# Side-chain replacements in a minibinder for nitrilotriacetate monooxygenase component B

The starting design was a helical minibinder of 70 residues, and it had no reliably predicted position on its target, nitrilotriacetate monooxygenase component B from Hyphomicrobiales. All structures and effects on binding described here are computed estimates, not measurements.

Target sequence (possibly one domain of the protein): MAADVSSVPISSTELREVLGLFATGVAIITATMEDGERIGATVSSFNSVSLDPPLVLFSIARAARAFSAWESAREFAVNILGEEQSVLSTRFSRSNTDKWAGIEPLPGEATAAPLLPRALAWLECASYAQYDGGDHVIFVGRVLSLRCRSEPEPRPLVFFKSRYRRLDPDLAIETPSREDFWLHGW

Starting design: MTLEELKNLSDEELEEVLDEIMEEVVKQYKENGGKVIFSPEVLEMREALHELLDEAEGDIFPIFKQYFWI

Backbone model:
């Protein structure tokens, strides 16, 4: 007698709208294939997984033209984008063959992955695991090397409600002090 | 479906096409032991969608982001 109690399906449109309320940074994943071809894809799905071992993740749609290349990639780099890199983000969101024109990538320290100049940070990874994510695959990378651009006030490219955003550096929310904990309770 | 036909779709109609491709990918993955095999008609549609993505600007580009950036 439990038939149809959970029959209200989640609307794809509603899911995407609600997910858009979760602000993210923007990253471009890059790799060099065995034949020397460079690939790259913009994601907003980059996240941390583990400190020990040092693991990160992202996902790629199974319908993406380059999906089989990502599936076979043994190494890749995560390029965390600064707010000035929205044009680069859009360029690597497309599937055309000329993404790399005019780009002089930096060589990796630990991998053959091409690094995008002027990114805020670079994480070079070995492929660690891949998991079924429905219409996407979750790719987990073990971090082999990481670097940050020297920047006293890093300004990330942000994605929120399907738009690129920037942070206002003067509007950070204050964190309570230890004395404030005592005064306001435990 | 051709690139010209895709260009004439409303935003909602384009979302329906993208939903269909994503569902088909999951179906093929499950039915073929972890392998996605498309019919020639679905392959043509997928290629036309990627061509549309390559040309996409303004309001249409965010629709593609919602499917491929996740």
């Amino acid at each position: 007698m439990a038939a149809d109690v959970s029959s209200v399906p989640i609307s794809s449109t509603e899911l995407r709208e609600v997910l858009g309320l979760f602000a993210t940074g923007v990253a471009i994943i890059t790799a060099t294939m065995e034949d020397g071809e460079r690939i790259g894809a913009t994601v907003s799905s980059f996240n941390s997984v583990s400190l020990d071992p040092p693991l990160v993740l992202f996902s790629i749609a199974r319908a993406a033209r380059a999906f089989s290349a990502w599936e076979s990639a043994r190494e890749f780099a995560v390029n965390i984008l600064g707010e000035e890199q929205s044009v680069l983000s859009t360029r690597f969101s497309r599937s055309n063959t000329d993404k790399w024109a005019g780009i002089e990538p930096l060589p990796g320290e630990a991998t053959a992955a091409p690094l995008l100049p002027r990114a805020l940070a670079w994480l070079e990874c070995a492929s660690y695991a891949q998991y079924d994510g429905g219409d996407h695959v979750i790719f987990v990378g073990r971090v082999l090397s990481l670097r940050c651009r020297s920047e006293p006030e890093p300004r990330p490219l942000v994605f929120f409600k399907s738009r690129y955003r920037r942070l206002d550096p003067d509007l950070a929310i204050e964190t309570p002090s230890r004395e404030d904990f005592w005064l306001h309770g435990w | 479906m051709t690139l010209e036909e895709l260009k004439n779709l409303s935003d909602e109609e384009l979302e329906e096409v993208l939903d269909e491709i994503m569902e088909e990918v999951v179906k093929q993955y499950k039915e073929n032991g972890g392998k996605v095999i498309f019919s020639p008609e679905v392959l043509e549609m997928r290629e036309a969608l990627h061509e549309l993505l390559d040309e996409a600007e303004g309001d249409i580009f965010p629709i593609f982001k919602q499917y491929f950036w996740i």

Each round altered the current lead, meaning the best design up to that point, and was compared with it.

## 1. Position 22

The first replacement was M to F at position 22, in the binder's second helix. With the starting design's placement uncertain, the methionine had no assignable partners. The change was predicted to be helpful, and the variant became the current lead.

The binder now had a defined position, with its F22 against target A61, A63 and D135. Alanines leave a shallow nonpolar surface, which a rigid, flat ring probably covered better than a flexible methionine.

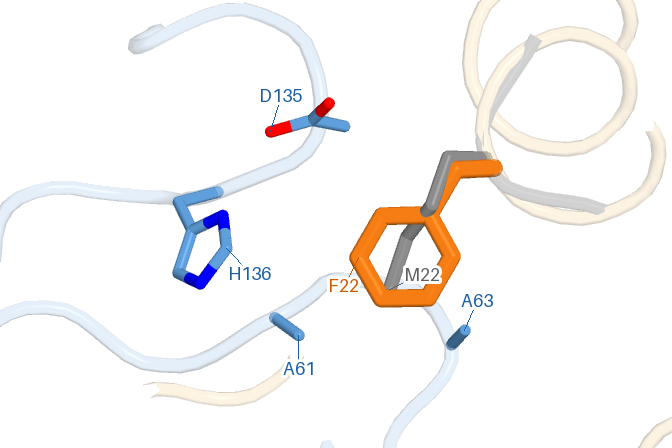
M to F at position 22 beside target A61, A63, D135 and H136, with the old side chain gray, the new one orange and target residues blue. Only one of the repeated predictions is pictured each time, with dashes for its possible hydrogen bonds; a bond that most other predictions lack is treated as absent in the text.

## 2. Positions 53 and 61

This round combined L to M at position 53, in the third helix, with F to L at position 61, in the fourth. The old leucine rested on target R94 and hydrogen-bonded to it through its backbone, while the phenylalanine lay against target T90 and R94. Together the replacements were predicted to be helpful, and both were kept.

Binder M53 only grazed target S93 and R94, and L61 had no consistent partner. Binder D54 and the backbone of G58 engaged target R94 instead, and binder E15 gained a hydrogen bond to target T13, although binder K65 lost its bond to target Y164. The binder may have settled differently around the arginine, but neither replacement could be credited alone.

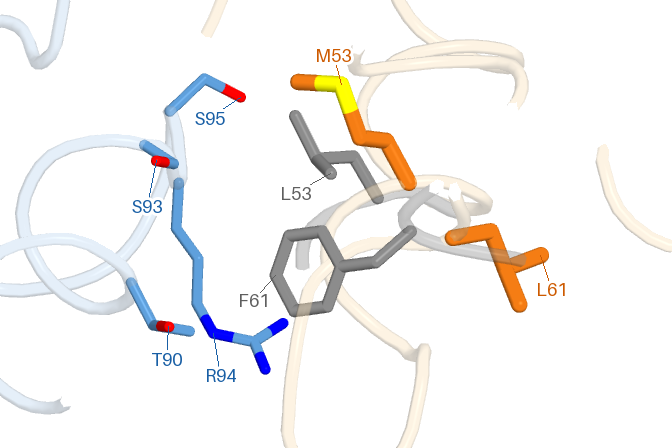
L to M at position 53 and F to L at position 61, with target T90, S93, R94 and S95.

## 3. Positions 25 and 66

V to E at position 25, in the second helix, was paired with Q to M at position 66, in the fourth. The valine lightly touched target R62 and A63; the glutamine lay against target R16 and hydrogen-bonded to it. The pair was predicted to be very harmful and was discarded.

The binder could no longer be placed reliably. A new charge near the alanine surface or the loss of the glutamine's hydrogen bond could have been responsible, and this round did not separate them.

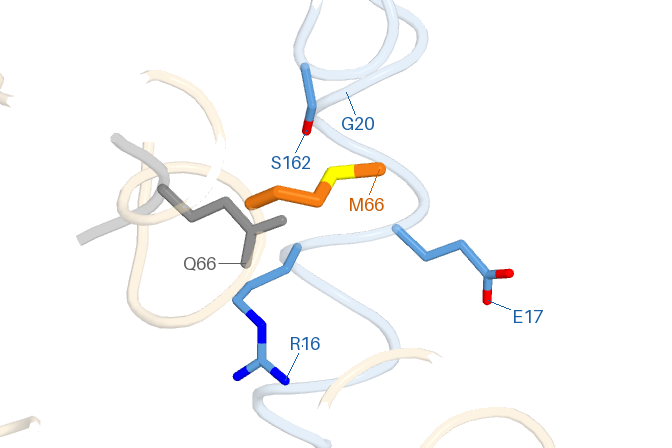
Q to M at position 66, with target R16, E17, G20 and S162.

## 4. Position 69

Near the end of the fourth helix, the replacement was W to M at position 69. The tryptophan contacted target S59 and H136 and formed a backbone-to-backbone hydrogen bond with target S44. Methionine was predicted to be helpful here and joined the current lead.

Binder M69 kept that bond, bonded further to target S44 through its backbone, and reached target T42 and F159. A slender, flexible side chain probably entered a space that the bulky indole could not. Contacts shifted elsewhere too: binder V25 and H50 engaged target A63, while binder V36 left target F67.

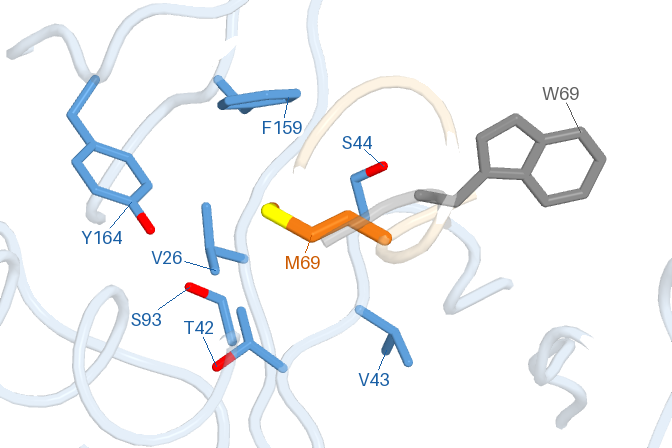
W to M at position 69, with target residues including T42, S44, S93 and F159.

## 5. Position 19

Round 5 made the replacement D to E at position 19, in the second helix. The aspartate formed a hydrogen bond with target S12 and a salt bridge with target R16. Although chemically conservative, the change was predicted to be strongly harmful, and the current lead stood.

The glutamate kept those interactions, so its own contacts did not explain the result. Binder K65 stopped resting on target F159, and binder Q66 on target R16, suggesting that the longer side chain may have disturbed the fit of the fourth helix.

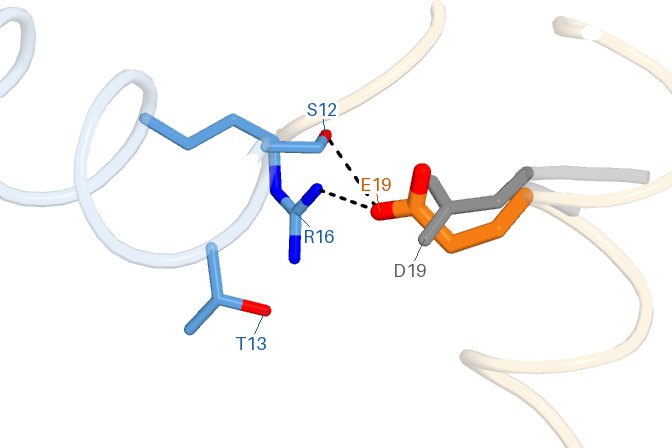
D to E at position 19, with target S12, T13 and R16.

## 6. Position 68

The next replacement was F to A at position 68, in the fourth helix, where the ring covered target A61, A63 and A64. The predicted effect was severely harmful, and the phenylalanine stayed.

With alanine, the binder lost its defined position. A methyl group presumably could not cover the alanine patch, which pointed to this ring as a main anchor.

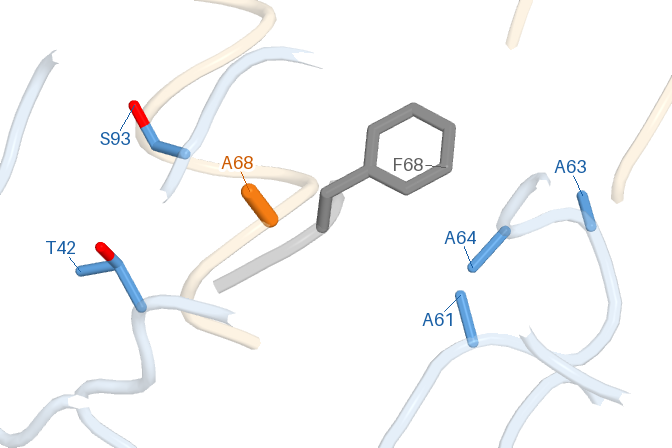
F to A at position 68, with target T42, A61, A63, A64 and S93.

## 7. Position 19

D to T at position 19 again replaced the aspartate that bonded to target S12 and R16. Threonine was predicted to be very harmful and was not retained.

It only brushed target S12 and could not form the salt bridge. Binder V26 also lost contact with target G134, while binder Y29 gained a hydrogen bond to target R62. Taken with round 5, this suggested that the site needed both the charge and the short reach of aspartate.

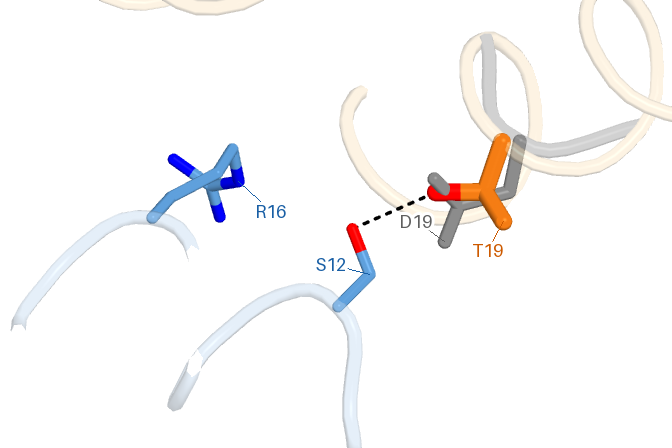
D to T at position 19, with target S12 and R16.

## 8. Position 36

In the loop between the second and third helices, the replacement was V to N at position 36. The valine had no lasting contact with the target in the current lead. This change was predicted to be helpful and was carried forward.

Binder N36 hydrogen-bonded to both the backbone and the side chain of target R62, and lay against that residue and target F67. An amide can donate and accept hydrogen bonds, so it probably turned an idle loop position into an attachment point. Elsewhere, binder L61 met target R94, and binder H50 lost its bond to the backbone of target A63.

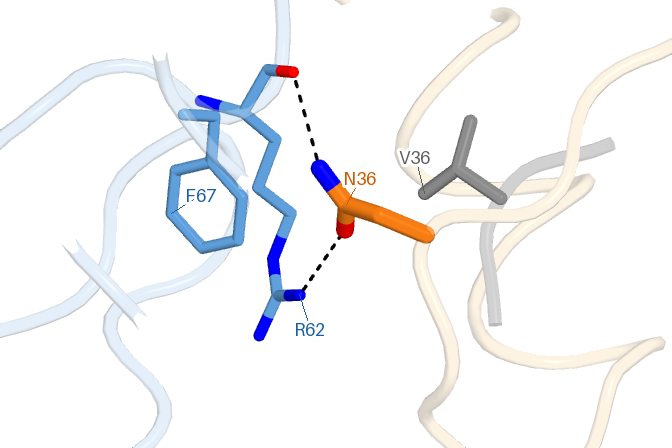
V to N at position 36, with target R62 and F67.

## 9. Position 68

F to Y at position 68 added a hydroxyl to the ring lying over target A61, A63 and A64. The replacement was predicted to be harmless but brought no clear gain, so the current lead was unchanged.

Tyrosine covered the same alanines, and binder H50 took over from D54 in hydrogen-bonding to target S95. The ring appeared to be what mattered, with the hydroxyl merely tolerated.

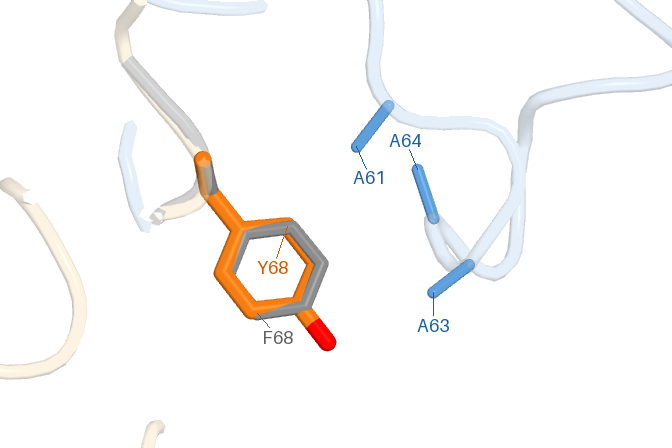
F to Y at position 68, with target A61, A63 and A64.

## 10. Positions 21 and 62

I to F at position 21, in the second helix, accompanied P to R at position 62, in the fourth. The isoleucine had no regular target partner, and the proline rested against target R163. The combination was predicted to be helpful and became the current lead.

Binder F21 reached target A63, adding another ring to the alanine patch. Binder R62 lay along target S162 and R163, despite the like charge of the latter, and binder D59 lost its salt bridge to R163. Added nonpolar coverage or the removal of a helical proline may have outweighed these costs, but the contributions were not isolated.

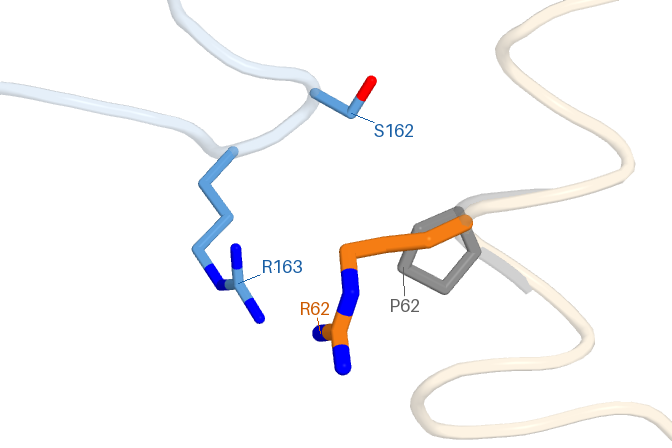
P to R at binder position 62, with target S162 and R163.

## 11. Position 22

The replacement F to E at position 22 exchanged the ring that contacted target A61, A63 and D135 for a carboxylate. It was predicted to be harmful and was dropped.

The glutamate gave up the alanine contacts and placed its negative charge near target D135, so lost packing and repulsion probably both contributed. Binder Q66 also lost its hydrogen bond to target R16. A new salt bridge from binder E57 to target R94 did not compensate.

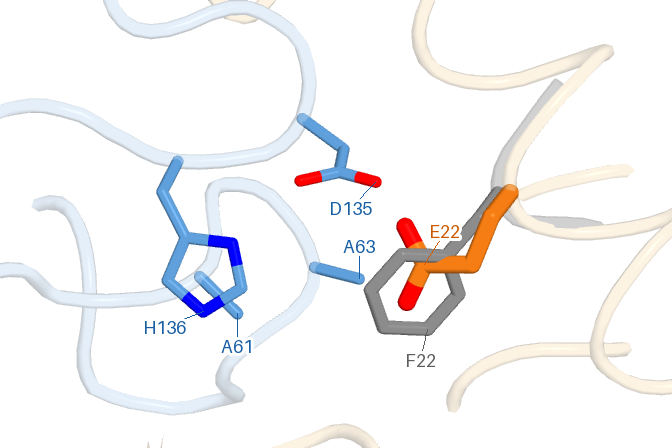
F to E at position 22, with target A61, A63, D135 and H136.

## 12. Position 59

D to S at position 59, in the fourth helix, replaced an aspartate that now made only marginal contact with target R163. Serine was predicted to be harmless, with no real advantage, and was not adopted.

It had no persistent contact with the target. With the salt bridge already gone since round 10, there was probably little to lose here.

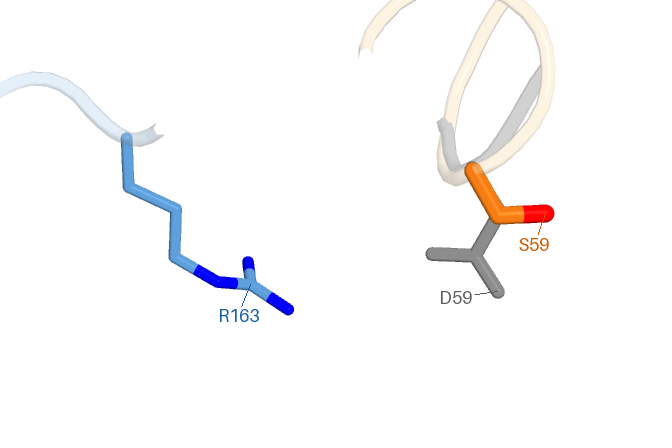
D to S at position 59, with target R163.

## 13. Position 54

In the third helix, the replacement was D to I at position 54. The aspartate formed a salt bridge with target R65 and hydrogen-bonded to target S95 and to the backbone of S95 and N96, while its own backbone bonded to target R94. The prediction was that isoleucine would be harmful, and the aspartate remained.

Isoleucine kept the backbone bond and touched target S95, but had no polar side chain to sustain the rest. Binder E51 picked up target R65 and binder H50 bonded to target S95, apparently without matching a carboxylate fitted to this loop.

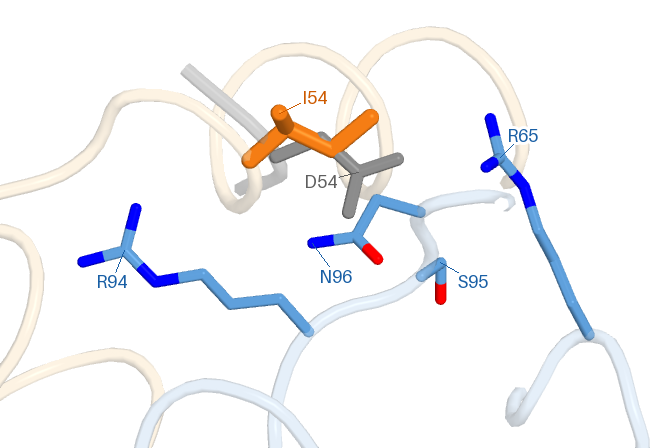
D to I at position 54, with target R65, R94, S95 and N96.

## 14. Position 66

Q to M at position 66 was now made alone. The glutamine lay against target R16 and hydrogen-bonded to it and to target S162. The replacement was predicted to be harmless, though no improvement, and the current lead kept glutamine.

Methionine rested on target S162, and binder R62 supplied a hydrogen bond to that serine. The glutamine's bonds therefore seemed dispensable. This cast suspicion on the glutamate at position 25 in round 3, although the current lead had changed in between.

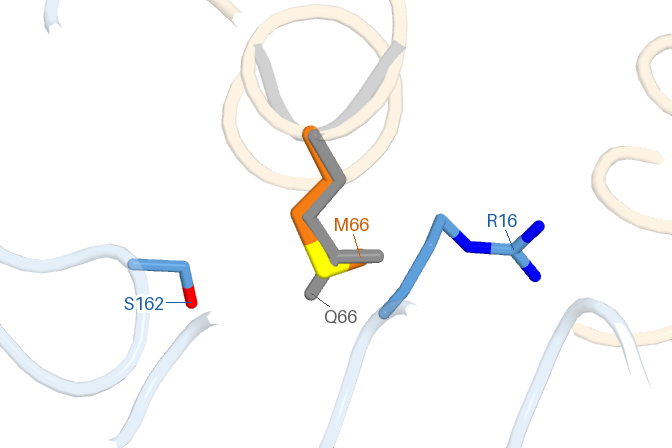
Q to M at position 66, with target R16 and S162.

## 15. Positions 22 and 46

This round joined F to K at position 22 with R to F at position 46, in the third helix. The phenylalanine contacted target A61, A63 and D135, and the arginine lay against target A63 and R65. The two together were predicted to be highly harmful, and neither was kept.

No dependable placement remained. Lysine might have paired with target D135, but losing the ring was a plausible cause, consistent with rounds 1 and 11. The share due to position 46 was unknown.

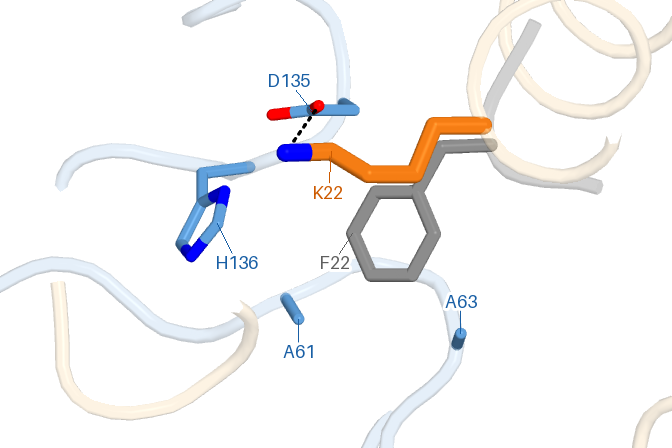
F to K at position 22, with target A61, A63, D135 and H136.

## 16. Positions 26 and 68

V to R at position 26, in the second helix, was combined with F to W at position 68. The valine touched target D135, and the phenylalanine covered target A61, A63 and A64. This pair was predicted to be strongly harmful and was set aside.

Binder R26 lay against target G134 without forming a salt bridge to D135. Binder W68 kept target A61 and A64 but lost A63, and binder E57 gained a salt bridge to target R94. Either larger side chain may have crowded the interface; neither was tested alone.

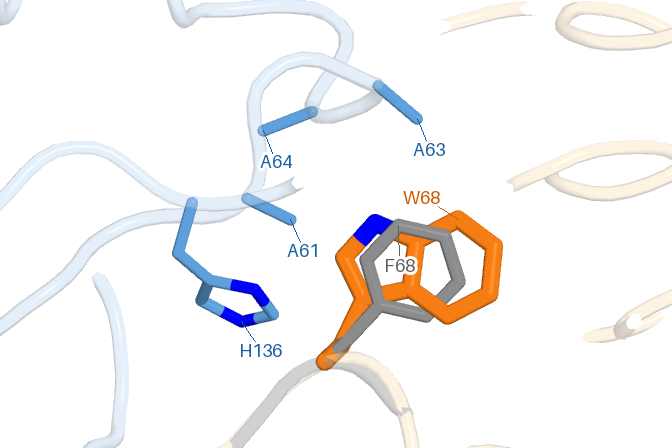
F to W at position 68, with target A61, A63, A64 and H136.

## The final design and what the target favors

The best design overall came from round 10 and carried F21, F22, N36, M53, L61, R62 and M69. It was predicted to bind far better than the starting design, with a confidently placed interface.

Final design: MTLEELKNLSDEELEEVLDEFFEEVVKQYKENGGKNIFSPEVLEMREALHELMDEAEGDILRIFKQYFMI

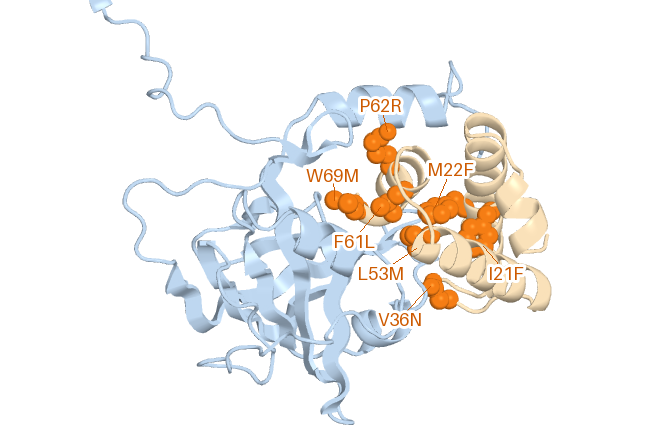
The whole final complex, with the target pale blue, the binder pale orange and side chains that differ from the start as orange spheres.

The predictions favored aromatic coverage of target A61, A63 and A64, supplied by phenylalanine at binder position 22 and phenylalanine or tyrosine at 68. Binder F21 added to it, though its benefit was not isolated. Position 69 favored methionine over tryptophan, reaching target T42 and F159 while its backbone paired with target S44.

Around this center, the predictions favored closely fitted polar groups: aspartate at binder position 19 for target S12 and R16, asparagine at 36 for target R62, and aspartate at 54 for target R65, S95 and N96. Binder positions 59 and 66 each tolerated the replacement tried alone there.

The predictions argued against putting an acid at position 22, removing the ring at 68, lengthening or neutralizing the aspartate at 19, and making 54 nonpolar. Charges at 25 and 26, lysine at 22, phenylalanine at 46 and tryptophan at 68 warranted caution, but each appeared only in a pair of replacements.